A nanobody against the antitoxin EndoAI

The nanobody covers a mostly helical surface of EndoAI, a CopG family transcriptional regulator and antitoxin from Bacillota. The patch combines small hydrophobic side chains, tyrosines and acidic residues, and extends into neighboring loops.

Target sequence: MVTLEQKLQQEVIGSCEIAEKEYGCNMTRFLETINRFGIVRTAQEIFRKGRTSDCFNKLVEARVLELTMEATIVKAQYAELFTDEEVNYCYDLLCEKGYY

Starting nanobody: QVQLVESGGGLVQAGGSLRLACIASGRTDSIKAMAWFRQAPGKEREFVAAIWLGDGRTYYGESVKGRFTISRDNAKNTVYLQMNRLKPEDTAVYFCAAKSLDIAIVRRPRTYQFWGQGTQVTVSS

This is the structural model for those sequences.
């Protein structure tokens, strides 16, 4: 019943909740966009604009990049939801920040 | 903690076939994917093929698509590369690689943590 897109969405939302509770992130607009358009369309718009997900830099500073949308998208189970170029964008960004 | 050993390389005439094998040992339960890369003298390492060991999804470089087939035998911790209709341009050292990280990217050498020593494939005209 749960689609692969829904699994990704649930994981990202869960990470956002941790980021709000533990690291003071404001994820309100990001979560509203996910609710309205779904995680895949939301992510693709962020990639198209060359941006990062909300609170990305604070999570870099806190050394908890595993909580970001970008770190979730690069996981193998979600590969069919994105193009290689979209996954590479996230991976390169994570490498720049020392996560990988 | 993972060792990879390639075999099956050699000299073959153009149009011929070879089958490479890569046997993994050590902490093989950590391996998520295995791949073949190749490198000709003076060139950068080129992606050839990859396979996810869990679900068997396969990926191919454009220059080998339709001619090469990657397959797995999880019980033997082995992946194979069947190379058909070989061309002189396929001449290279072929390297087996293994990935333990859960990263979707299969075509970039940097995403692979373990590498074999390579096996020479030479295709004569």
């Amino acid at each position: 019943m749960v689609t692969l897109e829904q699994k990704l969405q649930q994981e990202v939302i869960g990470s956002c909740e941790i980021a709000e509770k533990e690291y003071g992130c404001n994820m309100t607009r990001f979560l509203e966009t996910i609710n309205r358009f779904g995680i895949v369309r939301t992510a693709q718009e962020i990639f198209r604009k060359g941006r990062t997900s909300d609170c990305f830099n604070k999570l870099v500073e806190a050394r908890v990049l595993e909580l970001t949308m970008e770190a979730t998208i690069v996981k193998a189970q979600y590969a069919e939801l994105f193009t290689d170029e979209e996954v590479n964008y996230c991976y390169d960004l994570l490498c720049e920040k020392g996560y990988y | 903690q993972v060792q990879l050993v390639e075999s099956g390389g050699g000299l073959v005439q153009a149009g011929g076939s070879l089958r490479l094998a890569c046997i993994a040992s050590g902490r093989t339960d950590s391996i998520k994917a295995m791949a073949w890369f190749r490198q000709a003298p003076g060139k950068e390492r080129e992606f050839v093929a990859a396979i996810w060991l869990g679900d068997g999804r396969t990926y191919y470089g454009e220059s080998v698509k339709g001619r090469f087939t990657i397959s797995r035998d999880n019980a033997k911790n082995t992946v194979y590369l069947q190379m058909n209709r070989l061309k002189p341009e396929d001449t290279a050292v072929y390297f087996c690689a293994a990935k333990s990280l859960d990263i979707a990217i299969v075509r970039r050498p940097r995403t692979y943590q373990f590498w074999g020593q390579g096996t020479q494939v030479t295709v004569s005209s």

Numbering is sequential along each chain and follows no antibody scheme. Residues belong to the binder unless marked as the target's. All structures are modelled, and every effect reflects a computed assessment of the interface rather than a measurement.

At the start, W52 in CDR2 rests on target A76, and CDR3 supplies the other contacts. L101 lies against target Y100, and I103 against target Y91 and Y100. D102 touches target K75 and hydrogen bonds to the backbone of target A76. A104 makes a main-chain hydrogen bond with target V74 and touches target A79. I105 covers target V87, N88 and Y91. R107 and R108 form salt bridges with target D84 and D92, respectively. R108 also hydrogen bonds to target N88 and, like T111, leans on target Y91. Each mutant is compared with the baseline, the best design so far.

L101F+T111V is predicted to be advantageous and becomes the baseline. F101 still meets target Y100 and V111 target Y91, while D102 gains a main-chain hydrogen bond with target A76. An aromatic ring at 101 and a methyl replacing the hydroxyl at 111 may each suit these tyrosines better.

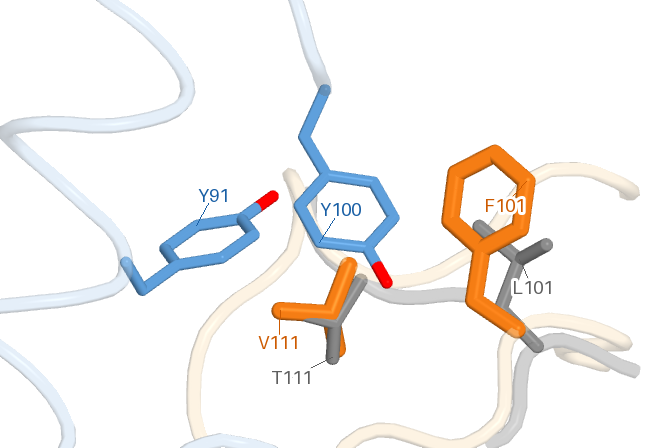
L101F+T111V beside target Y91 and Y100, with old side chains in gray, new ones in orange and target residues in blue. Here and below, any dashes link polar atoms that lie close in one sampled model; the text goes by what most predictions agree on, which may be fewer bonds.

I103L+R108H is predicted to be severely damaging. The mutant cannot be placed reliably, so its contacts are unknown. Histidine is shorter than arginine and mostly neutral, and probably cannot maintain the salt bridge to target D92; leucine may also fit the target's tyrosines differently.

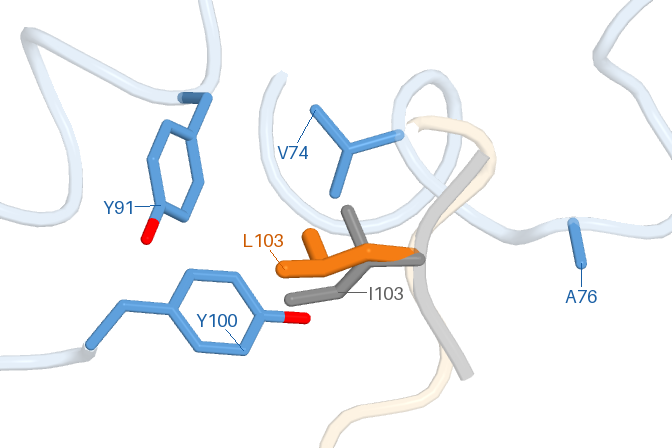
I103L with target V74, A76, Y91 and Y100.

W52R+R110K is predicted to be tolerated, with no clear gain, and is not kept. R52 stays on target A76 and adds a hydrogen bond to its backbone. R110 in the baseline contacts target Y91 and C95 and hydrogen bonds to the backbone of target Y100, whereas K110 only grazes target Y91 and D92. The gain and loss may cancel.

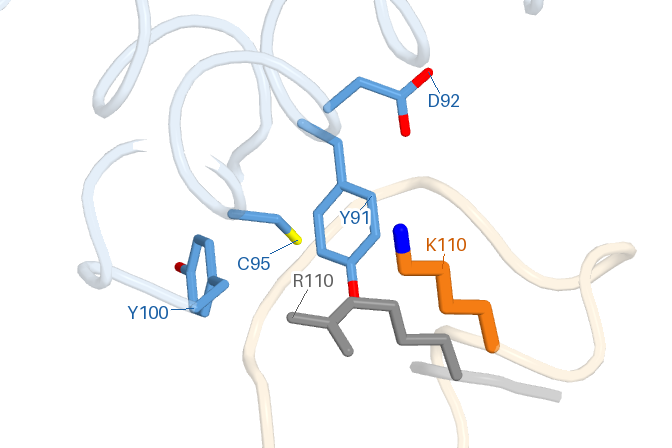
R110K with target Y91, D92, C95 and Y100.

K99Q+R110K is computed to be unfavorable. Neither residue at 99 has a lasting target contact, and K110 gives up arginine's hydrogen bond, merely brushing target Y91 and C95. That loss may go uncompensated here, although Q99 could also affect the loop indirectly.

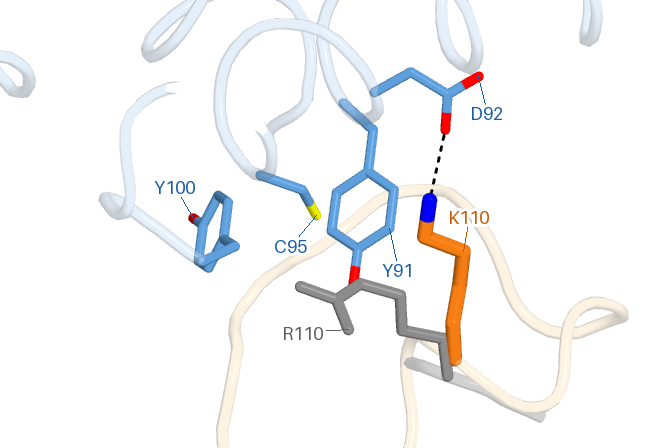
R110K near target Y91, D92, C95 and Y100.

With D102E+R108T, predicted affinity decreases. No dependable binding mode emerges. Threonine lacks the reach and charge that link R108 to target D92, and the longer glutamate may disturb the backbone pairing with target A76.

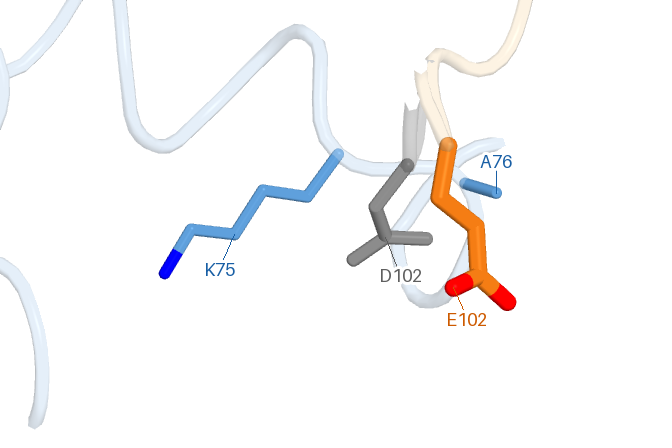
D102E beside target K75 and A76.

W52Y+I103V is predicted to stabilize the complex, and both mutations are carried forward. The smaller side chains keep the same partners: target A76 for Y52, and target Y91 and Y100 for V103. D102 trades its main-chain hydrogen bond for contact with target K75, and R110 leaves target Y91. These shifts do not readily explain the gain.

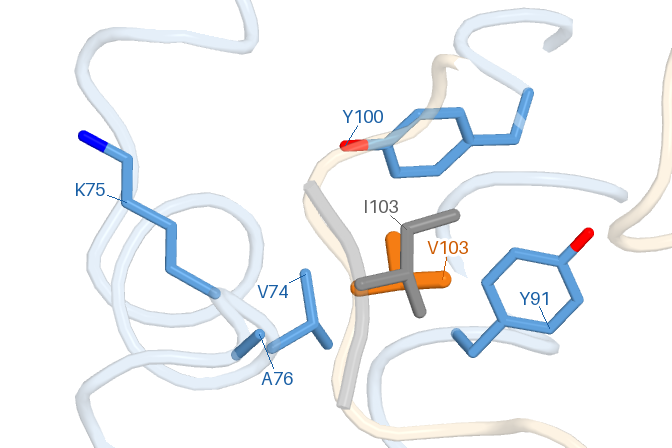
I103V among target V74, K75, A76, Y91 and Y100.

Y52M+V111M is strongly disfavored by the calculation, and its position on the target is uncertain. Flexible methionines replace a ring on target A76 and a compact branched group on target Y91, possibly fitting less snugly at either site.

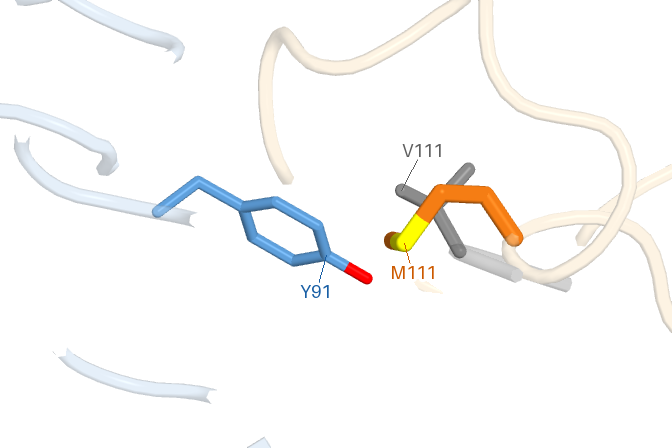
V111M next to target Y91.

A104S+V111I is predicted to destabilize the complex. S104 retains the contacts with target V74 and A79, and I111 stays on target Y91, but D102 loses target K75 and V103 loses target Y91. Extra bulk at either mutated site may nudge the loop out of place.

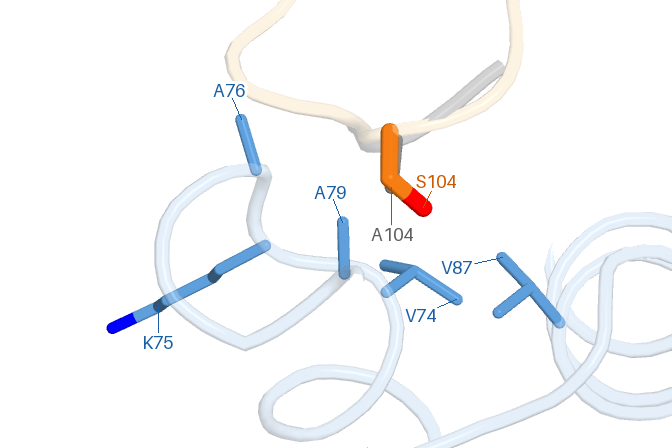
A104S with target V74, A76, A79 and V87.

R57Y+A104R is computed to be highly unfavorable, with no trustworthy model of the complex. It removes the CDR2 arginine that hydrogen bonds to the backbone of target A76. It also puts a long, charged side chain where a methyl meets target A79, probably with too little room.

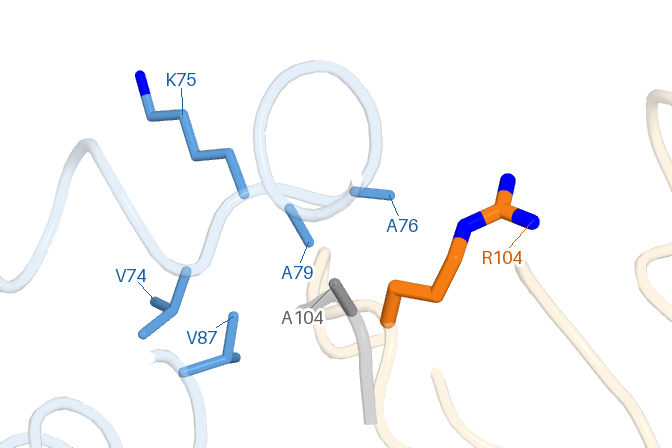
A104R with target V74, A76, A79 and V87.

For F101Y+D102E, predicted affinity decreases sharply, and the new contacts cannot be read. Lengthening D102 could spoil its hydrogen bond to the backbone of target A76, while the added hydroxyl at 101 may be awkward beside target Y100.

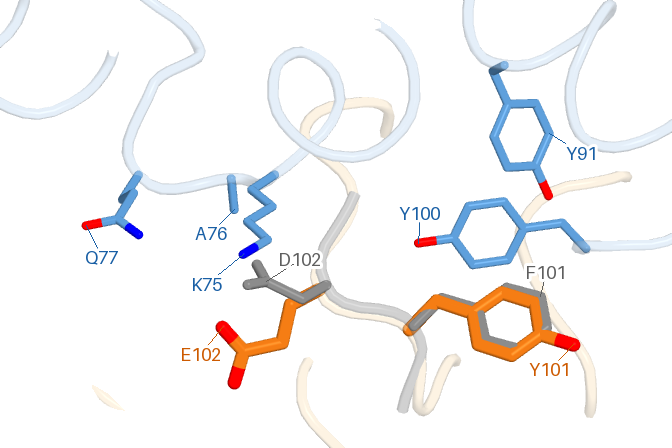
F101Y+D102E near target K75, A76, Y91 and Y100.

F101Y+D102Y+V111S is predicted to be very damaging and yields no reliable placement. A bulky ring replaces the short aspartate at target K75 and A76, and serine offers target Y91 less nonpolar surface than valine. Any of the three mutations could contribute.

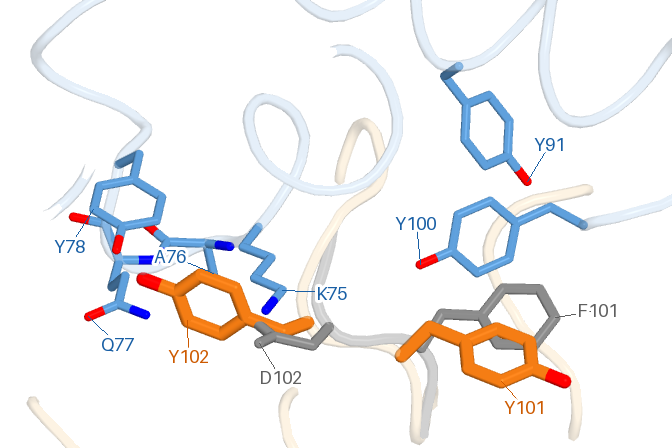
F101Y+D102Y laid onto the baseline's pose, with target K75, A76, Y91 and Y100.

R57W+I105W is predicted to destabilize the complex greatly. Its geometry is unresolved, but tryptophan may be too large for the place I105 occupies against target V87, N88 and Y91. Losing the R57 hydrogen bond to target A76 could add to the cost.

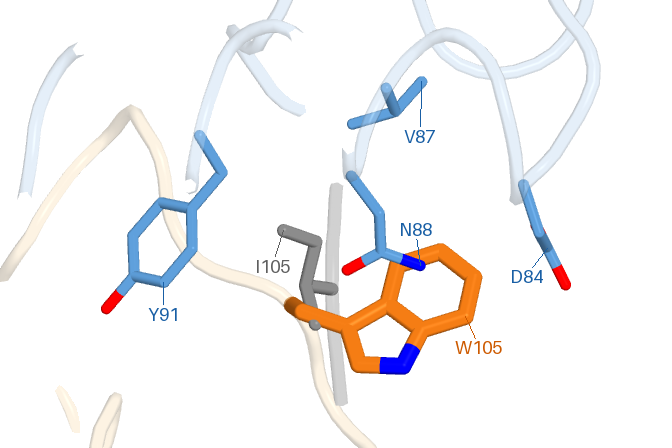
I105W laid onto the baseline's pose, with target D84, V87, N88 and Y91.

D102N+R108Y is heavily disfavored by the calculation, which finds no convincing arrangement. Both mutations remove a charge. Asparagine keeps roughly the shape of aspartate but changes its hydrogen bonding options at target A76, and tyrosine cannot form a salt bridge with target D92.

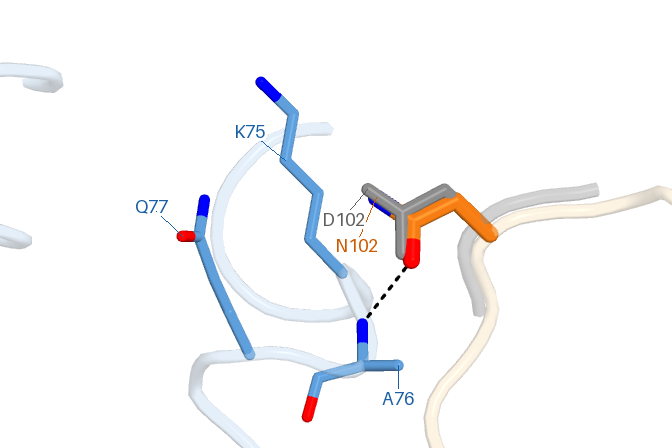
D102N beside target K75, A76 and Q77.

D55G+R108Y is computed to be very unfavorable, again without a credible pose. D55 in CDR2 has no persistent target contact, so the loss of R108 from target N88 and D92 is the likelier cause, though glycine could also loosen CDR2.

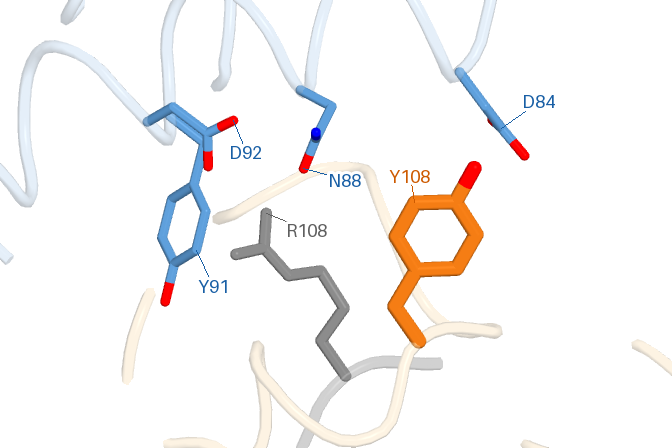
R108Y with target D84, N88, Y91 and D92.

Y52T+A104G+R110K is favored by the calculation and becomes the baseline. T52 no longer holds target A76, and G104 leaves target A79 while keeping the main-chain bond to target V74. K110 now lies along target Y91 and C95, makes a backbone hydrogen bond to that tyrosine and forms a salt bridge with target D92. Since lysine makes only glancing contact in earlier mutants, the smaller residues at 52 or 104 may let the loop settle differently.

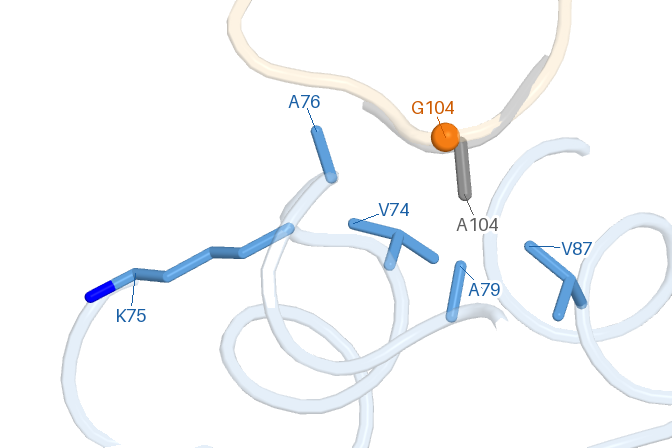
A104G with target V74, A76, A79 and V87.

With V103I+G104A, predicted affinity decreases steeply. I103 keeps valine's contacts with target V74, Y91 and Y100, and A104 regains target A79, while D102 switches to a main-chain bond with target A76. The restored methyl may shift the loop, but the contacts alone do not explain so large a drop.

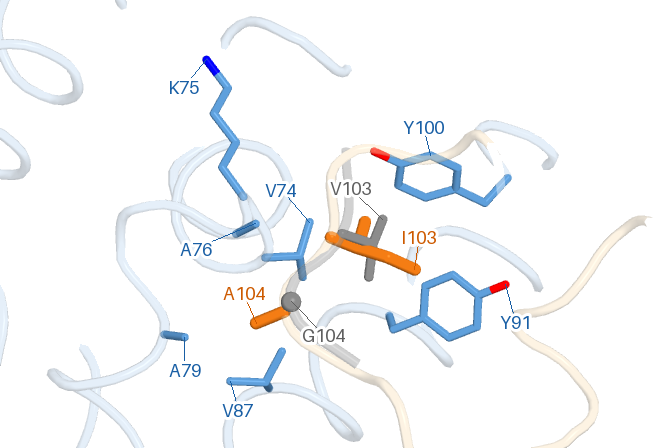
V103I+G104A among target V74, A76, A79, Y91 and Y100.

F101K+K110R is predicted to be strongly damaging. K101 only skims target Y91 and Y100, losing phenylalanine's packing on the latter. R110 retains target C95 but lacks lysine's links to target Y91 and D92. Both losses plausibly matter.

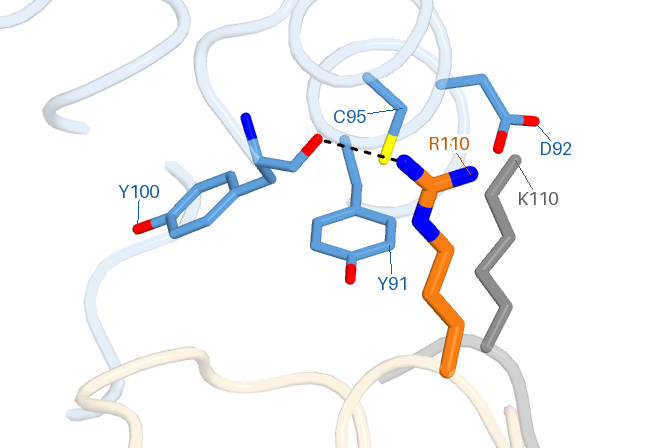
K110R with target Y91, D92, C95 and Y100.

V103I+I105T is computed to be favorable and is kept. I103 again meets target V74, Y91 and Y100. T105 leaves target Y91, sits against target D84, V87 and N88, and hydrogen bonds to that asparagine as R108 stops doing so. A small hydroxyl-bearing residue may suit this polar edge. The presence of V103I here also points to G104A as the likelier liability in their earlier pairing.

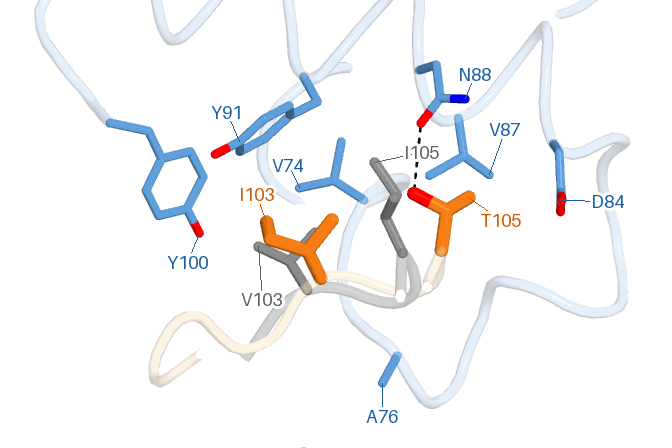
V103I+I105T with target V74, D84, V87, N88, Y91 and Y100.

D102A+R108I is strongly disfavored by the calculation, and how it would sit on the target is unclear. Alanine has no side-chain group to take over the hydrogen bond from D102 to the backbone of target A76. Nonpolar isoleucine replaces an arginine that rests on target N88 and forms a salt bridge with target D92. Either loss, or both, could account for the decline.

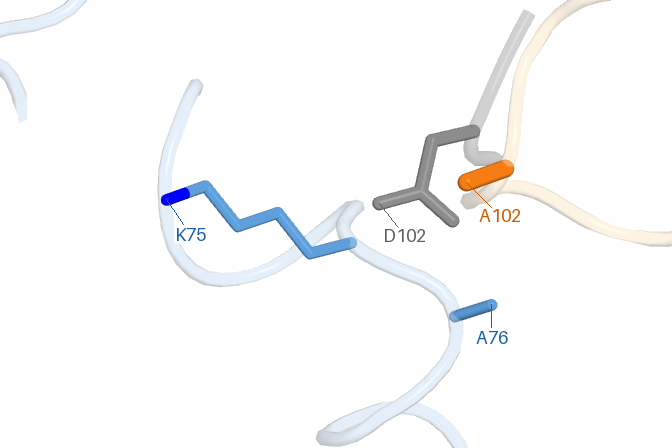
D102A laid onto the baseline's pose, with target K75 and A76.

The V103I+I105T mutant remains the baseline and is the best design overall, with a confidently modelled interface and a large predicted advantage over the start. Relative to the starting nanobody it carries W52T+L101F+A104G+I105T+R110K+T111V, with position 103 back at isoleucine.

Final nanobody: QVQLVESGGGLVQAGGSLRLACIASGRTDSIKAMAWFRQAPGKEREFVAAITLGDGRTYYGESVKGRFTISRDNAKNTVYLQMNRLKPEDTAVYFCAAKSFDIGTVRRPKVYQFWGQGTQVTVSS

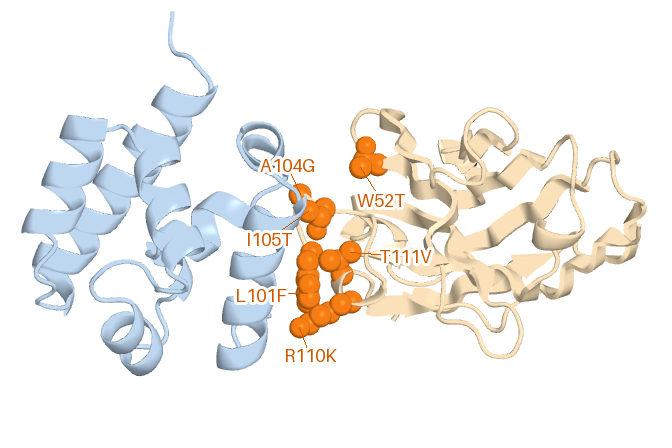
The final complex, with the target in pale blue, the binder in pale orange and side chains that differ from the start as orange spheres.

The predictions favor an interface carried by CDR3, with nonpolar side chains around target Y91 and Y100: phenylalanine at 101, isoleucine or valine at 103, and valine at 111. They favor aspartate at 102 for the backbone of target A76, glycine at 104 for main-chain pairing with target V74, and threonine at 105 for target N88. Target D92 is best met by R108 and, in the final loop context, K110. An aromatic residue at 52 appears dispensable.

The calculation disfavors every mutant that replaces D102 or R108, as well as those with a larger residue at 104, tryptophan at 105, or tyrosine or lysine at 101. Because the mutations always come in combination, these preferences for individual positions remain inferences.